# Side-chain preferences of a nanobody against a DUF2383 protein

The target is a DUF2383 domain-containing protein from Geobacteraceae.

Target sequence: MERTEMIDRLNDLIQLDVDAVEAYEQAIKHIGYKDIAKRFSEYQDDHRNHITNLTALVQQMGGTPTKPTPDLKGYLIEGFTALMSLTGAKQALEAMKGNEKVTNRKYQEAVAQPFPEEVMEVLRTNLSQEQWHLSYIDELLTISRREL

Starting nanobody (VHH), numbered sequentially: QVQLQESGGGLVQPGGSLRLSCAASGFTFVINPMYWVRQAPEKGLEWVSTILGGGRITYYKDSVKGRFTVSRDNAKNTLYLQMNSLKPEDAAQYYCAKVEHASSEPPSNSDGLDYRGQGTQVTVSS

Backbone model:
């Protein structure tokens, strides 16, 4: 894979994680449950760490990292729009489930590419965290109806 | 605040079985994943199992897969570990712990387990 293609793909992931940080910020404001908000804040920090580590890889390749500014034309726009119209915790969980499904898919696509092993190790670590985020949210949706 | 109380440990022979319990209070049990961890004299703190809040998603250390089963009763705020086919290597102080960060396993050092009980001793001897 050419270096310019690697940089472009990593910058797409940086933008994805930047958008996820903003989506979590909105979900935290609307979730209404302190314990869930705390978990979402930790997941938000995971996305911040992804941005930091991916930025370092782009810089090591001589590329220009994507600015850490949310892009409303990004992959998470439908989930973010849903978050802005929220009235309850279940709707926040559904929106974030949708967002984490997108992040999981994009990271799964990335680890299928022929990146160098140093890059691949970062991508696999990030994917593992995204899988955990989705699993947590998915399980919460099965229990949020009556048990909270 | 957060309170966890383990019970059900004891002395068994190799191949025996025990069921550990963990009574939880002071937090919303059903939305929190839980760990079982253990500590033996010759080892540091070792992760054993994780269970998510709904009780359907579980993870196990490879050496206990097929022998141990984690479960939870959210109506009783109680976590369980069924331990079958016990080996001398399983002898340890067992703790339940509230999961504070997003991982199927806790950090490898004990500093990341701020909310655990006093533990219950499992002894396996011939």
């Amino acid at each position: 894979m050419e270096r310019t293609e690697m940089i472009d793909r990593l910058n797409d992931l940086i933008q994805l994680d930047v958008d996820a940080v903003e989506a979590y910020e909105q979900a935290i404001k609307h979730i209404g449950y302190k314990d869930i908000a705390k978990r979402f804040s930790e997941y938000q920090d995971d996305h911040r760490n992804h941005i930091t580590n991916l930025t370092a890889l782009v810089q090591q390749m001589g590329g220009t990292p994507t600015k850490p500014t949310p892009d409303l034309k990004g992959y998470l726009i439908e989930g973010f729009t849903a978050l802005m119209s929220l009235t309850g915790a279940k709707q926040a969980l559904e929106a974030m489930k949708g967002n984490e499904k997108v992040t999981n898919r994009k990271y799964q696509e990335a680890v299928a590419q022929p990146f160098p092993e140093e890059v691949m190790e970062v991508l696999r670590t990030n994917l593992s965290q995204e899988q955990w985020h989705l699993s947590y949210i998915d399980e919460l949706l099965t229990i949020s109806r009556r048990e909270l | 605040q957060v309170q966890l109380q383990e019970s059900g440990g004891g002395l068994v022979q190799p191949g025996g079985s025990l069921r550990l319990s963990c009574a939880a209070s002071g937090f919303t049990f059903v939305i929190n994943p839980m760990y079982w961890v253990r500590q033996a004299p010759e080892k540091g703190l070792e992760w054993v199992s994780t269970i998510l809040g709904g009780g359907r998603i579980t993870y196990y250390k490879d050496s206990v897969k097929g022998r141990f089963t984690v479960s939870r009763d959210n109506a009783k705020n109680t976590l369980y570990l069924q331990m079958n086919s016990l080996k001398p290597e399983d002898a340890a102080q067992y703790y339940c712990a509230k999961v504070e960060h997003a991982s199927s396993e806790p950090p490898s050092n004990s500093d990341g387990l701020d909310y655990r009980g006093q533990g219950t001793q499992v002894t396996v001897s011939s």

All structures, and all verdicts on whether an edit helps, harms or spares binding, are computed rather than measured.

## 1. G55→Y

G55→Y, in CDR2, brings a large predicted loss. The binder's glycine only grazes target E139, and with tyrosine the nanobody cannot be placed reliably on the target. The loop may need glycine's small size or backbone freedom. The starting sequence remains the working design.

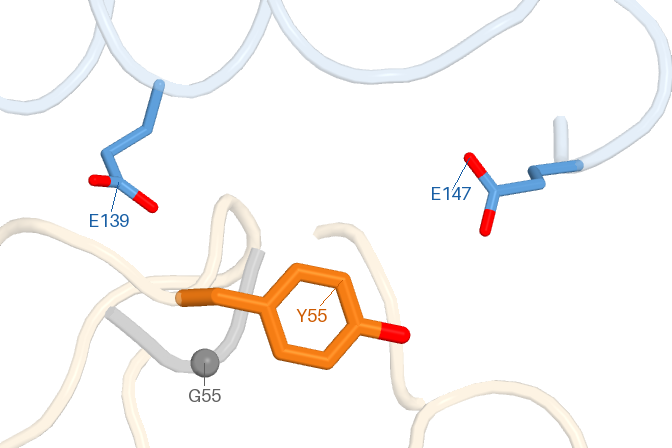
G55→Y beside target E139 and E147, with the old side chain gray, the new one orange and target residues blue. Throughout, dashed lines are the polar contacts of just the one model drawn; only those that persist from model to model count as bonds in the text.

## 2. A102→S

With A102→S in CDR3, computed binding is essentially unchanged. Alanine rests against target W132, whereas serine hydrogen-bonds to that residue through its backbone. The added hydroxyl seems to offer little here, and the edit is not kept.

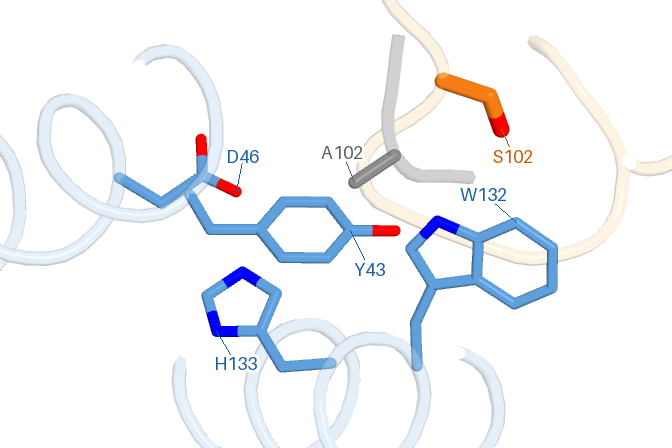
A102→S with target Y43, D46, W132 and H133.

## 3. S104→G

S104→G, also in CDR3, is predicted to impair binding. Serine lies against target W132, while the glycine variant has no dependable bound model. Removing the side chain may cost that contact or loosen the loop, and S104 stays.

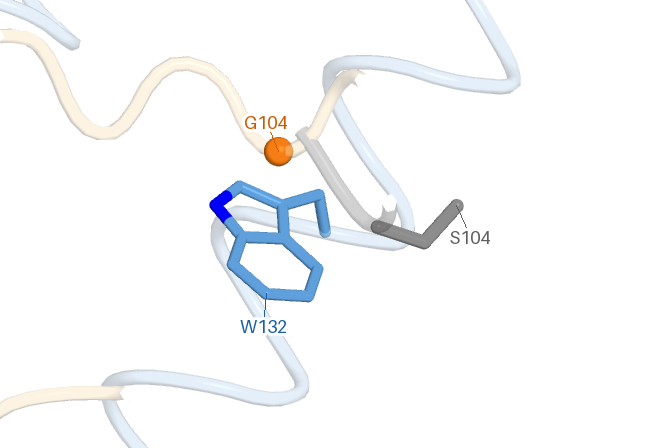
S104→G near target W132, with the variant laid onto the earlier design's pose.

## 4. P33→W

Computed binding goes down sharply with the CDR1 edit P33→W. Proline nestles against the aromatic rings of target W132 and Y136, but tryptophan leaves the binding arrangement uncertain. Its indole may be too large for the space, and the edit is discarded.

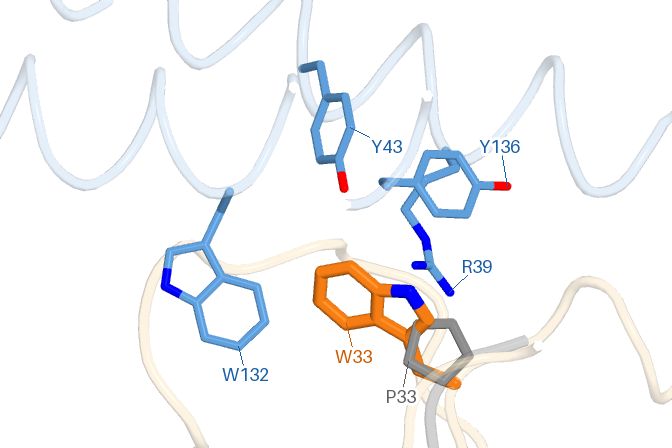
P33→W among target R39, Y43, W132 and Y136.

## 5. P33→F

P33→F gives a large predicted loss as well. Proline's contacts with target W132 and Y136 again give way to an unreliable complex. Together, the two aromatic variants suggest a need for compactness, for proline's backbone restraint, or for both. The working design retains P33.

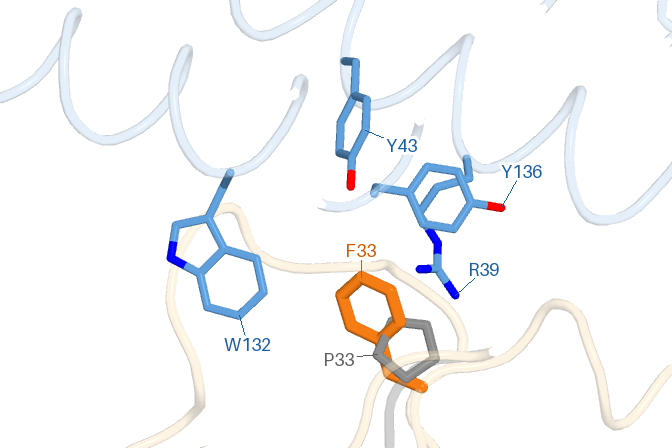
P33→F among target R39, Y43, W132 and Y136.

## 6. N32→E + I57→L

The variant N32→E + I57→L is predicted to bind more tightly and becomes the working design. In CDR1, asparagine's hydrogen bond to target R39 becomes a salt bridge from glutamate. In CDR2, leucine keeps isoleucine's packing against target S135 and E139 and its backbone hydrogen bond to E139. Elsewhere, binder Y59 loses contact with target W132. The new charge pair is a plausible source of the gain, but neither edit is tested alone.

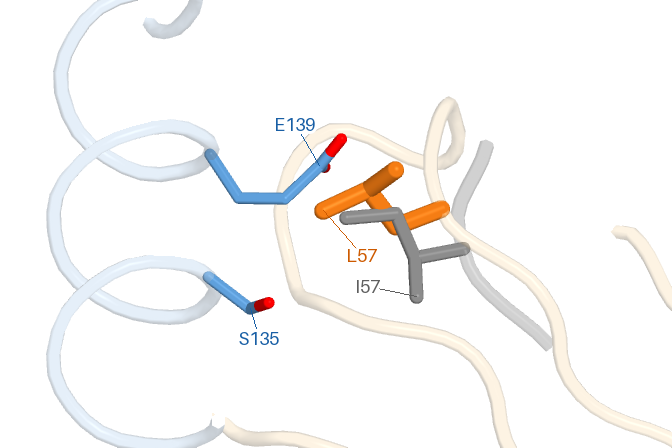
I57→L beside target S135 and E139.

## 7. V99→E

V99→E, in CDR3, produces a large predicted gain and is carried forward. Valine reaches target R39 through a backbone hydrogen bond, whereas glutamate forms a salt bridge with it. The binder's positive K98 also no longer lies near this arginine, so added attraction and relieved repulsion probably both contribute.

Neighbouring contacts shift too. Binder P33 trades target W132 for R39, binder Y59 regains W132, and the backbone hydrogen bond of binder E100 moves from target R39 to K38.

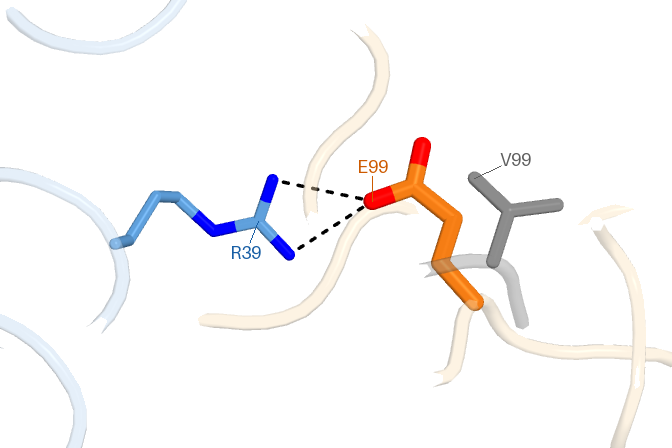
V99→E beside target R39.

## 8. R56→Q

R56→Q, in CDR2, leaves computed binding about level. The backbone hydrogen bond to target E139 survives, while packing shifts from target T142 to E139. A bond made by the main chain need not depend on the side chain, which may explain the tolerance. R56 is retained.

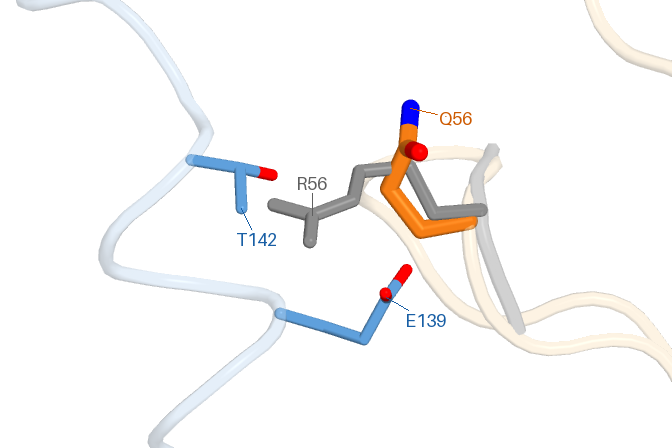
R56→Q with target E139 and T142.

## 9. L57→W

With L57→W in CDR2, the nanobody is predicted to bind more weakly. Both residues lie against target S135 and E139, and tryptophan even restores a backbone hydrogen bond to E139 that the working design currently lacks. These contacts do not explain the loss. Leucine stays.

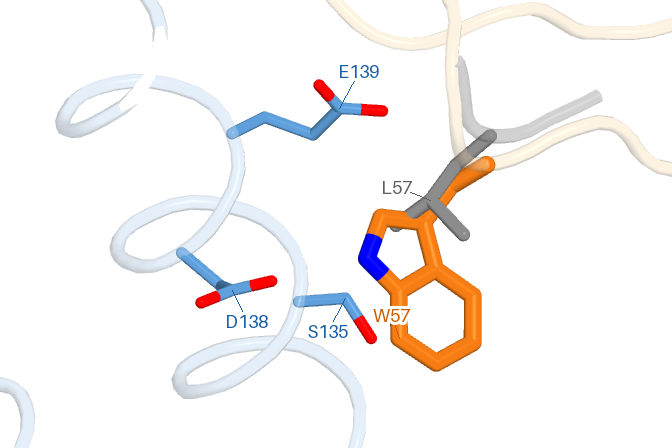
L57→W with target S135, D138 and E139.

## 10. T28→N + Y35→E

The CDR1 pair T28→N + Y35→E is predicted to impair binding severely, and both edits are dropped. In the working design, T28 hydrogen-bonds to target D35 and binder Y35 only brushes target W132. The variant yields no trustworthy complex. Asparagine might disrupt the hydrogen bond, or glutamate might remove an aromatic support for the loops, but the effects cannot be separated.

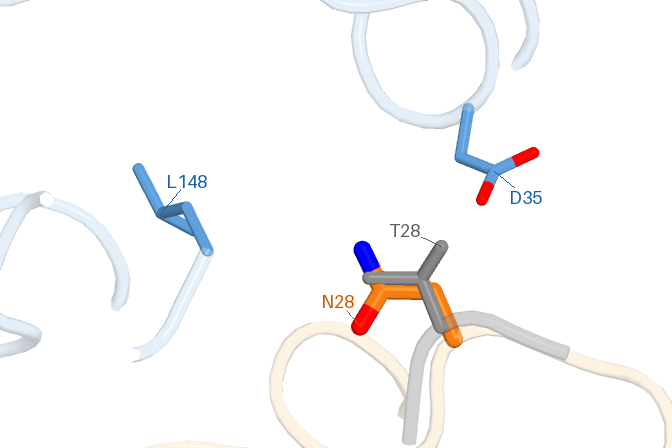
T28→N near target D35 and L148.

## 11. I31→F + G53→P

Computed binding goes up with I31→F + G53→P, and both edits enter the working design. In CDR1, phenylalanine keeps isoleucine's contacts with target D35 and I36 and its backbone hydrogen bond to Y136, but leaves L140 and reaches target Y33 and L148. In CDR2, glycine merely skims target E139 and I143, whereas proline sits against Y136 and L140. Binder R56 also gains a salt bridge to target D138, while binder V30 loses target L148.

The pair appears to cover this largely hydrophobic patch more fully, with proline taking over the contact that position 31 gives up. Neither edit can be credited alone.

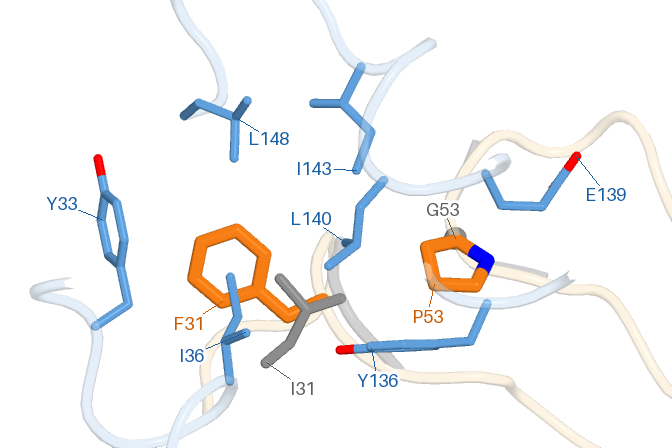
I31→F + G53→P with target Y33, I36, Y136, E139, L140, I143 and L148.

## 12. A102→S + E105→Y

A102→S + E105→Y, both in CDR3, results in a predicted loss and is not adopted. By now, binder A102 fits against target R39, E42 and Y43, with a backbone hydrogen bond to E42. Serine makes only glancing contact with R39, E42 and W132. At binder position 105, tyrosine exchanges glutamate's hydrogen bond and packing with target Q129 for contact with W132. The aromatic contact apparently does not repay what is lost, though either edit could be responsible.

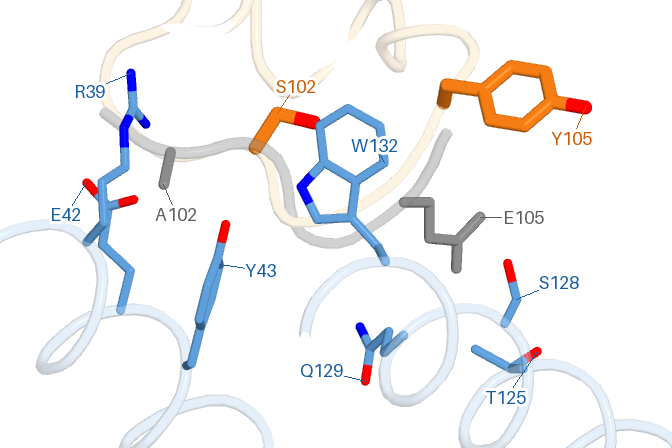
A102→S + E105→Y with target R39, E42, Y43, T125, S128, Q129 and W132.

## 13. P53→T + A102→S

For P53→T + A102→S, computed binding goes down, so the working design stands. In CDR2, threonine meets target Y136 and L140 as proline does. In CDR3, serine adds a hydrogen bond to target E42 but loses Y43. Binder R56 loses its salt bridges to target D138 and E139, while binder N74 gains packing and a hydrogen bond with target E147.

Both edits put a hydroxyl where a nonpolar side chain was packed, which may be costly. The cause is not isolated, since A102→S was neutral alone only in a design with different CDR3 contacts.

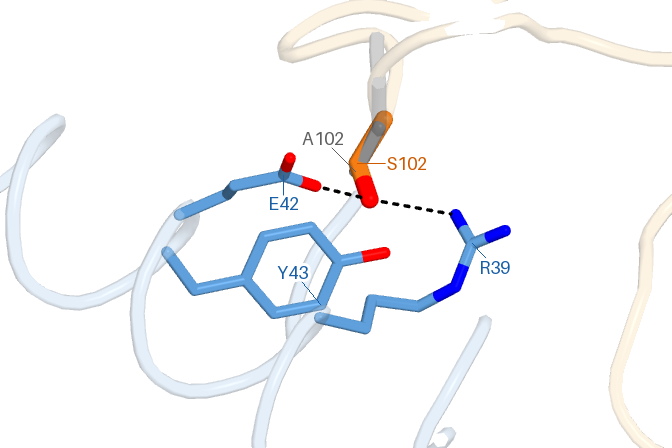
A102→S with target R39, E42 and Y43.

## 14. R56→K

R56→K, in CDR2, makes no appreciable difference to predicted binding and is not kept. Lysine preserves the backbone hydrogen bond to target E139 and the contact with T142. It also leans on E139, but lacks arginine's salt bridges to D138 and E139. Those bridges therefore seem dispensable, consistent with the earlier tolerance of glutamine.

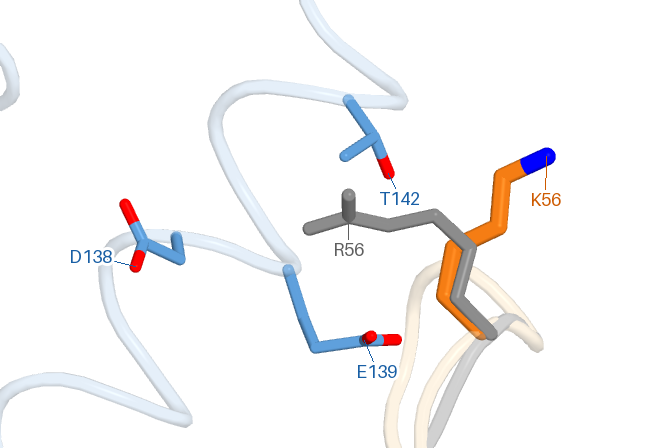
R56→K with target D138, E139 and T142.

## 15. E32→V + L52→A

E32→V + L52→A causes a large predicted loss and is set aside. In CDR1, valine forfeits the salt bridge to target R39 and finds no lasting partner. In CDR2, leucine spans target W132, S135 and E139, whereas alanine reaches only E139. Binder P53 gains contact with E139, but binder P33 loses target Y136 and R56 loses its bridge to target D138. Charge pairing and nonpolar packing are removed together, so their shares are unknown.

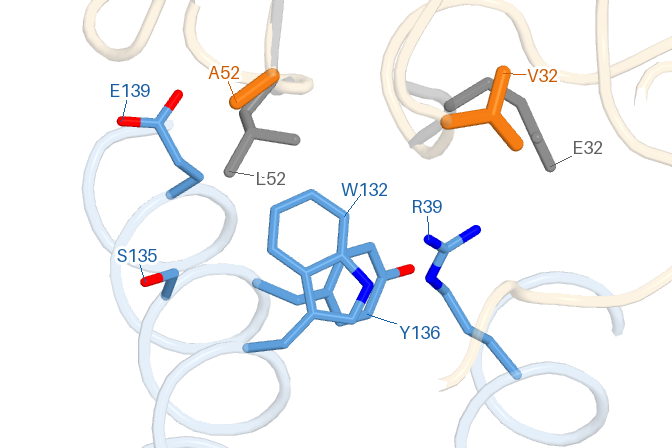
E32→V + L52→A with target R39, W132, S135, Y136 and E139.

## The final design and what the target favors

The best design overall is variant 11, which carries I31→F + N32→E + G53→P + I57→L + V99→E. It is predicted to bind far more tightly than the start, and its interface is modelled with confidence.

Final sequence: QVQLQESGGGLVQPGGSLRLSCAASGFTFVFEPMYWVRQAPEKGLEWVSTILPGGRLTYYKDSVKGRFTVSRDNAKNTLYLQMNSLKPEDAAQYYCAKEEHASSEPPSNSDGLDYRGQGTQVTVSS

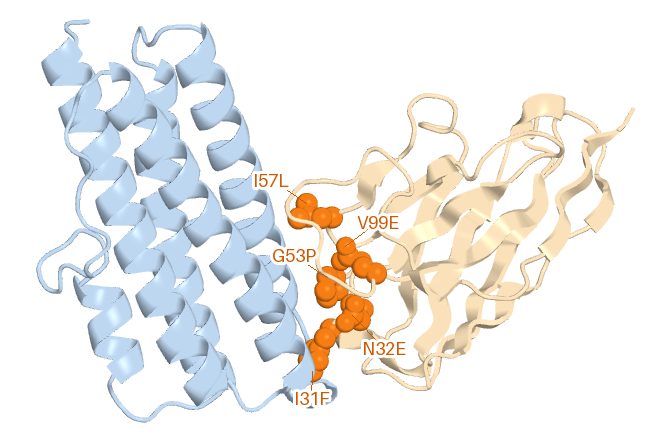
The whole final complex, with the target pale blue, the binder pale orange and side chains that differ from the start as orange spheres.

On this mostly helical surface, the predictions favor negative charge around target R39, supplied by glutamates at binder positions 32 and 99. The evidence is clearest at 99, where the edit is made alone. They also favor nonpolar cover, with binder F31 and P53 over target Y33, I36, Y136, L140 and L148, and leucines at 52 and 57 beside target S135 and E139. Most of these preferences rest on paired edits.

In the final model, the CDR2 backbone from G54 to L57 hydrogen-bonds to target E139, and position 56 accepts arginine, lysine or, in an earlier design, glutamine. CDR3 sets a small A102 against target R39, E42 and Y43, and polar S104 and E105 against Q129.

The predictions disfavor aromatic bulk in place of binder P33, G55 or L57, and glycine at 104. Paired edits also argue for keeping binder T28, Y35 and E105, and against adding hydroxyls at 53 and 102 together.